# Tuning a minibinder against a Pseudomonas PepSY domain

The target is a PepSY domain-containing protein from Pseudomonas.

Target sequence: MWKLTIFLAALGSANLAFADAQCTRADRSTWQLESIFRSAMKQQGYRITKFRVTPGNCYEIYAFDRSSDRVELYFHPVTFALVKAEPVLRR

Starting binder: GLEAKIEEFEKFMKEQAKKLSPEKAKELEETVRKLVRLLREGNSSDPGHVEEYNQLAEKIVAITKSVMNEEEVITLLILNQQLMAAKFAQDN

Structure prediction before any mutation:
């Protein structure tokens, strides 16, 4: 006799995945070190105020650019290509 | 602008190709050509454009990492950042 296995469909974070930038599915072992990333951004004139790894596997920063404007930017952790730039609301 | 950054990127890639085996140099040249075409003909507002760029850029990093010192790796990564920043600026 066949046993029926019922799998519940997980609807959890699907909507959040549509909102998040997707950078890479590459294994973390291939990612450039955070220290190399910070060095490259400093050479480009950014002053990082916050750094995190996003659910979409991006290096996300809040920073001041060379003109001292606030920016929120998302970079590919293997290539450092700019993936997304968000407008930053001034308060 | 974008064309000036493409020219810098192509010059850098030609120097890396000289350090590779003939097979790897050919693979690099083909991948660079595809990436440059994508920058010239694509639109960064399209959902797949940035993803396709990064797939090609990941391949370029993989091909070249064995022949680059740390300074050259940082140079490549900065060029990749600047290419896409210039592309976003051009498209907006």

All structures and effects here are computed, and none has been confirmed by experiment.

## The contact faces of helices 3 and 4

Problem: What does Y53->F/Q81->A do, across binder helices 3 and 4?

Solution: The pair is predicted to be beneficial and becomes the running best. Binder F53 keeps tyrosine's contact with target A81. Binder A81 only grazes target F75, where glutamine packed, and its neighbors. Shedding polar groups may suit this largely nonpolar surface, but neither mutation can be credited alone.

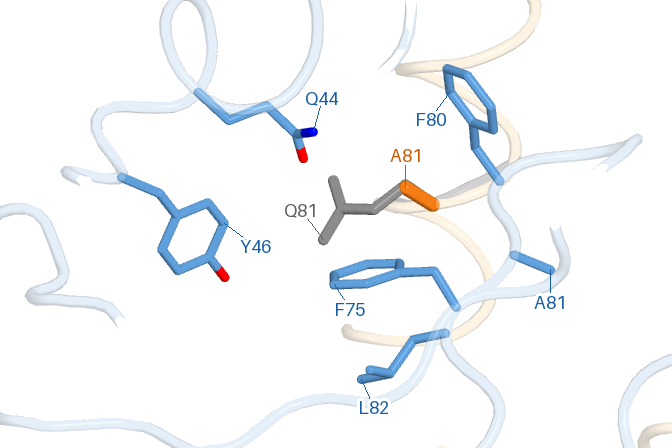
Q81->A near target Q44, F75 and F80, with the old side chain gray, the new one orange and target residues blue. Each close-up shows one of several predicted models, with close polar atoms joined by dashes; the discussion ignores those that don't recur across predictions.

Problem: How does L77->N fare in helix 4?

Solution: Predicted affinity is far lower. Leucine rests against target Q32, T79 and F80, whereas the asparagine variant cannot be placed reliably. A shorter, polar side chain probably removes an important hydrophobic anchor.

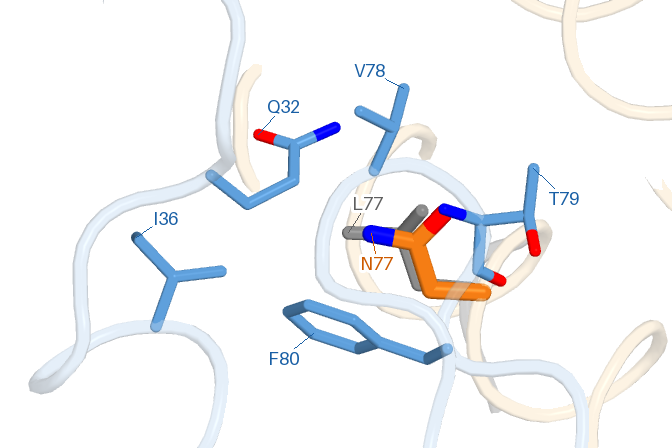
L77->N beside target Q32, T79 and F80.

Problem: What about F53->N/F88->W, one mutation in each helix?

Solution: This step is a large predicted loss. The binder's phenylalanines cover target A81, L82 and V83, and without them the binding arrangement becomes uncertain. Asparagine's polarity, tryptophan's bulk or both could be responsible.

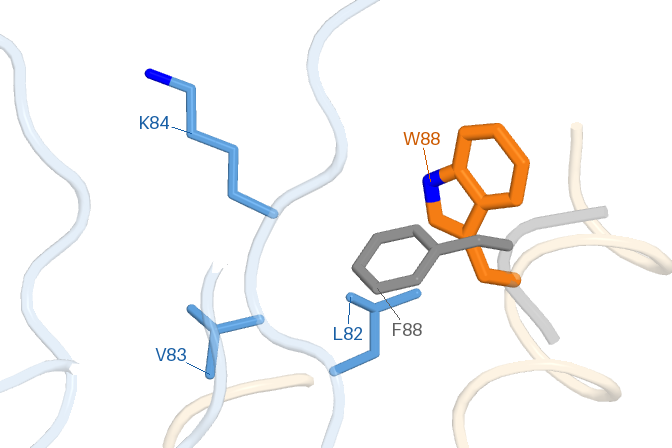
F88->W with target L82, V83 and K84.

Problem: How does helix 4 respond to A81->K?

Solution: The mutation is predicted to be deleterious. Where alanine makes only light contact, lysine packs against target Y46 and F75 and hydrogen-bonds to Y46. Accommodating a long, charged side chain may cost more than these contacts return.

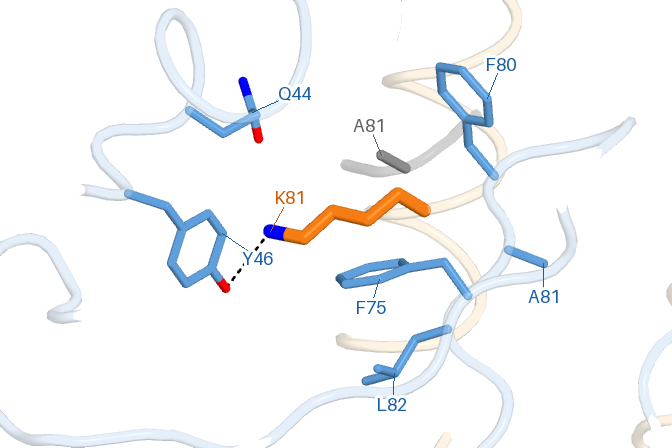
A81->K among target Y46, F75 and F80.

Problem: What follows from V73->L, earlier in helix 4?

Solution: A large predicted gain makes this the running best. Valine has no consistent target contact, while the longer leucine just reaches target Q32. Leucine's greater preference for helices may help, since so light a touch hardly explains the gain.

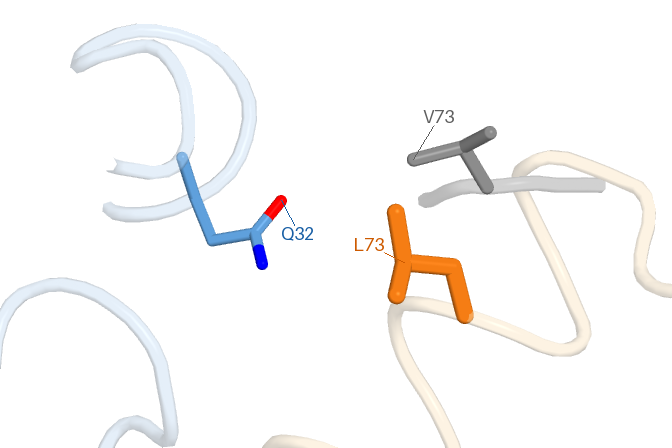
V73->L near target Q32.

## Helix 3 and the end of helix 4

Problem: What happens with A57->V in helix 3?

Solution: Predicted affinity drops sharply. Both residues sit against target T79, so the larger one finds no new partner. Branched valine may crowd a spot where the helix approaches the target closely.

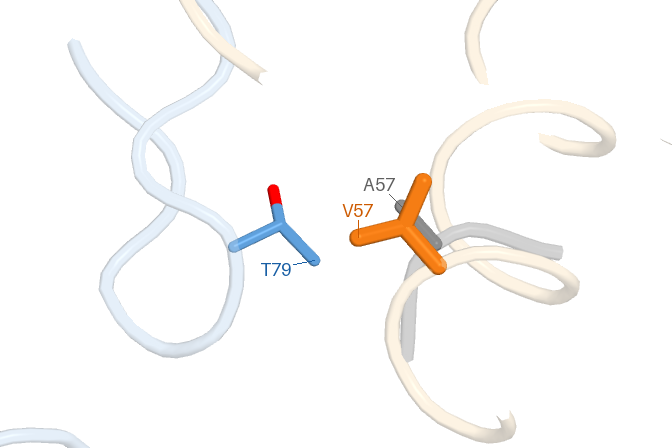
A57->V beside target T79.

Problem: Does F88->M, near the end of helix 4, change anything?

Solution: It is predicted to be neutral, and the binder keeps F88. Methionine covers target L82 and V83 just as phenylalanine does, suggesting that nonpolar reach matters more than an aromatic ring.

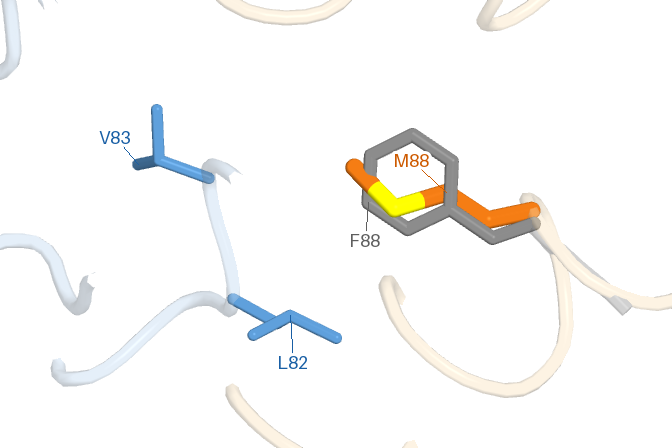
F88->M alongside target L82 and V83.

Problem: How does V50->M fare, early in helix 3?

Solution: Predicted affinity is lower. Either residue meets target V83, and binder A81 now settles against target F75. The contacts do not explain the loss, though flexible methionine may be costlier to hold still.

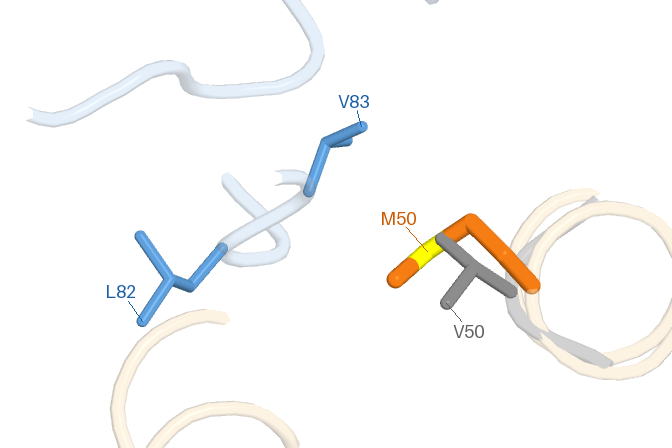
V50->M near target L82 and V83.

Problem: What is the effect of E58->A, further along helix 3?

Solution: It brings a predicted gain and joins the running best. Glutamate hydrogen-bonds to target H76 and lies against H76, V78 and T79, while alanine merely brushes the last two. Perhaps that bond does not repay the cost of partly burying a charge.

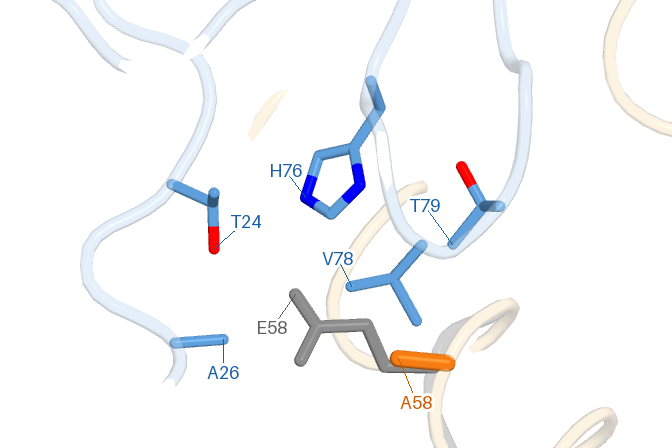
E58->A with target H76, V78 and T79.

## Along helix 4

Problem: What does I78->M/F88->A do within helix 4?

Solution: The pair is predicted to be strongly deleterious. Methionine retains isoleucine's contacts with target A40, Q43 and Q44. Alanine, however, loses target L82 and V83, and binder M84 also disengages. That casts suspicion on F88->A, although this step does not isolate it.

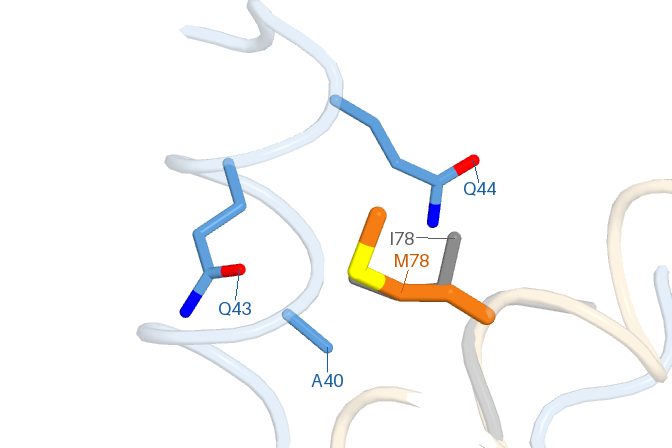
I78->M facing target A40, Q43 and Q44.

Problem: What comes of A81->I, in the middle of the helix?

Solution: The result is a predicted loss. Isoleucine presses on target M41 and F80, but binder M84 loses target L82, and binder F88 loses target V83. Bulk beyond alanine's may lever the end of the helix away.

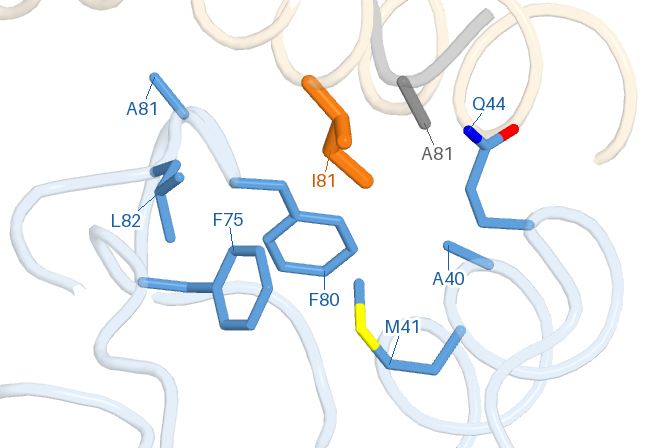
A81->I among target M41, F80 and L82.

Problem: And A85->E, one turn further along?

Solution: Predicted affinity is about unchanged, so the running best stands. Both residues skim target L82, and glutamate also skims target Y46. Its charge can probably remain in water.

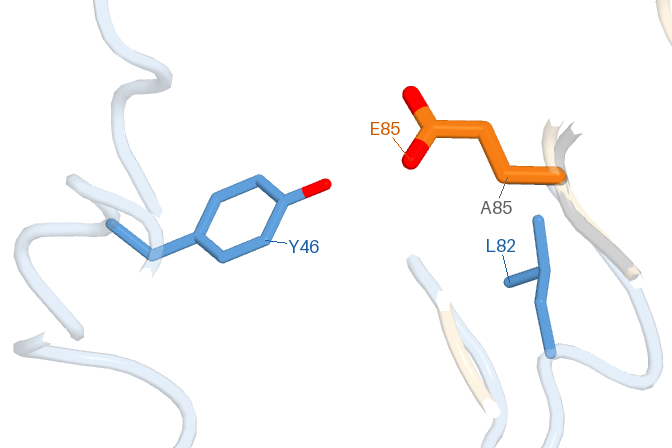
A85->E near target Y46 and L82.

Problem: How does F88->L compare with the running best?

Solution: It is predicted to be deleterious. Leucine holds target L82 but gives up V83. Since phenylalanine and methionine span both, leucine seems too short.

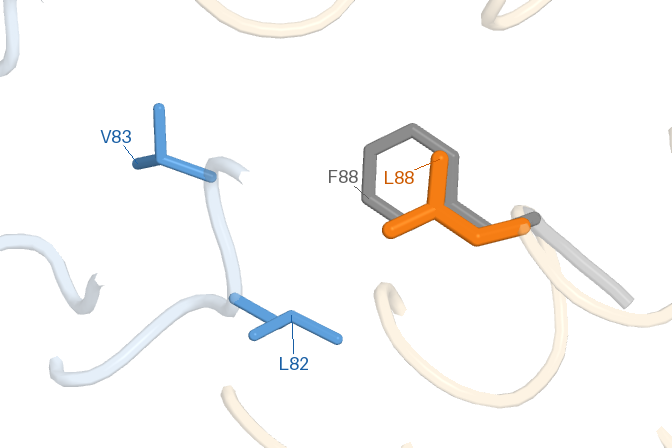
F88->L beside target L82 and V83.

Problem: What does A81->P do to the design?

Solution: The predicted loss is large. Proline meets target F80, and binder K65 gains a hydrogen bond to target Q32. Yet binder M84 leaves target A81 and L82, and binder F88 leaves target V83. Lacking alanine's backbone NH, proline probably distorts the helix.

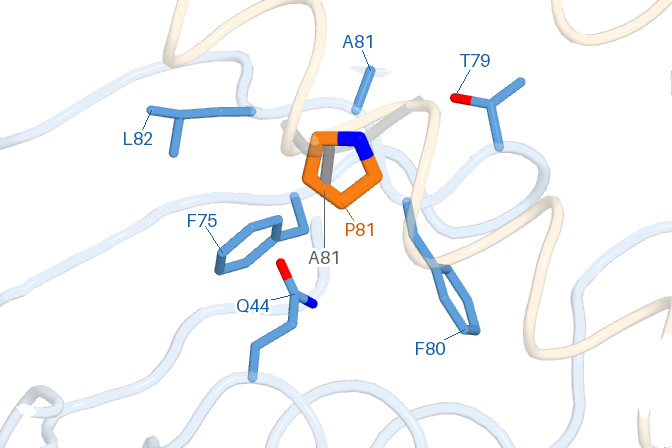
A81->P among target F80, A81 and L82.

Problem: Where does L77->V leave the binder?

Solution: Its predicted affinity is much lower. Valine keeps target T79 and F80 but loses Q32, which binder L73 now contacts more firmly. Together with the asparagine result, this suggests that the site needs leucine's length and shape.

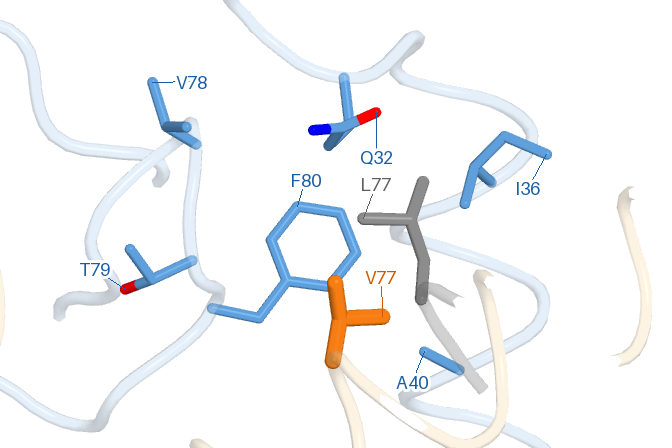
L77->V with target Q32, T79 and F80.

Problem: What about I78->F, at the neighboring position?

Solution: This mutation is predicted to be strongly deleterious. Phenylalanine still touches target Q43 and Q44 but loses A40. The rigid ring may fit the target's helix less snugly than isoleucine.

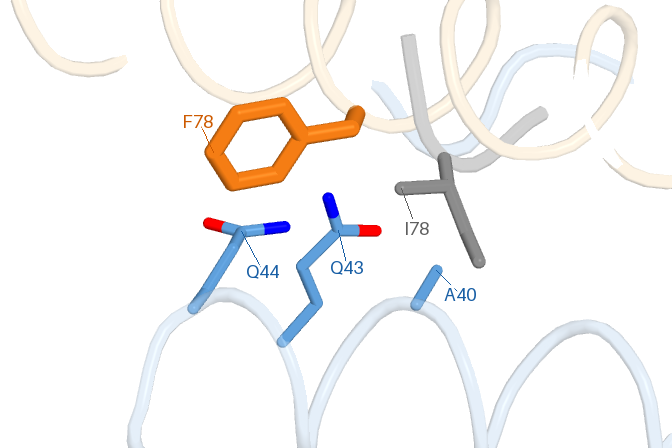
I78->F beside target A40, Q43 and Q44.

## The whole interface

The best design overall carries Y53->F/E58->A/V73->L/Q81->A. Its interface is confidently modelled, and its predicted affinity is far higher than the starting binder's.

Final binder: GLEAKIEEFEKFMKEQAKKLSPEKAKELEETVRKLVRLLREGNSSDPGHVEEFNQLAAKIVAITKSVMNEEELITLLILNAQLMAAKFAQDN

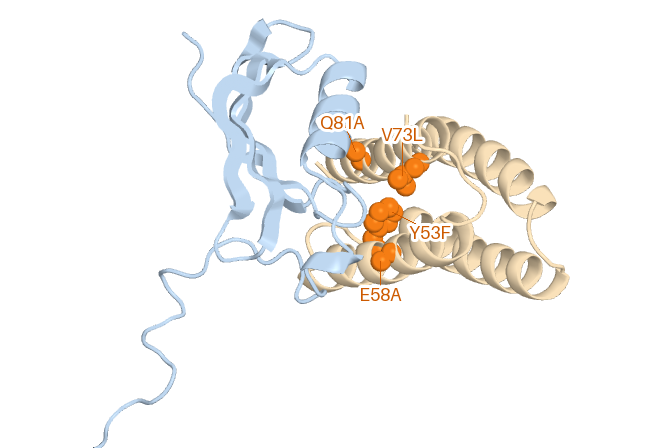
The final complex, with the target pale blue, the binder pale orange and side chains that differ from the start as orange spheres.

The predictions favor a closely fitted, mostly nonpolar face. On binder helix 4, that means leucine at 77 against target Q32, T79 and F80, isoleucine at 78 against the target's helix, and leucine at 73. Binder M84 covers target A81 and L82, while position 88 needs a long nonpolar residue, phenylalanine or methionine, to span target L82 and V83.

On helix 3, binder V50 and F53 meet target V83 and A81, respectively. Binder N54 and, from helix 4, N80 hydrogen-bond to target T79, though no step tests them.

Alanine is favored at binder positions 57, 58 and 81. The predictions argue against enlarging 57 or 81, putting proline at 81, shortening 77 or 88, and placing phenylalanine at 78 or methionine at 50.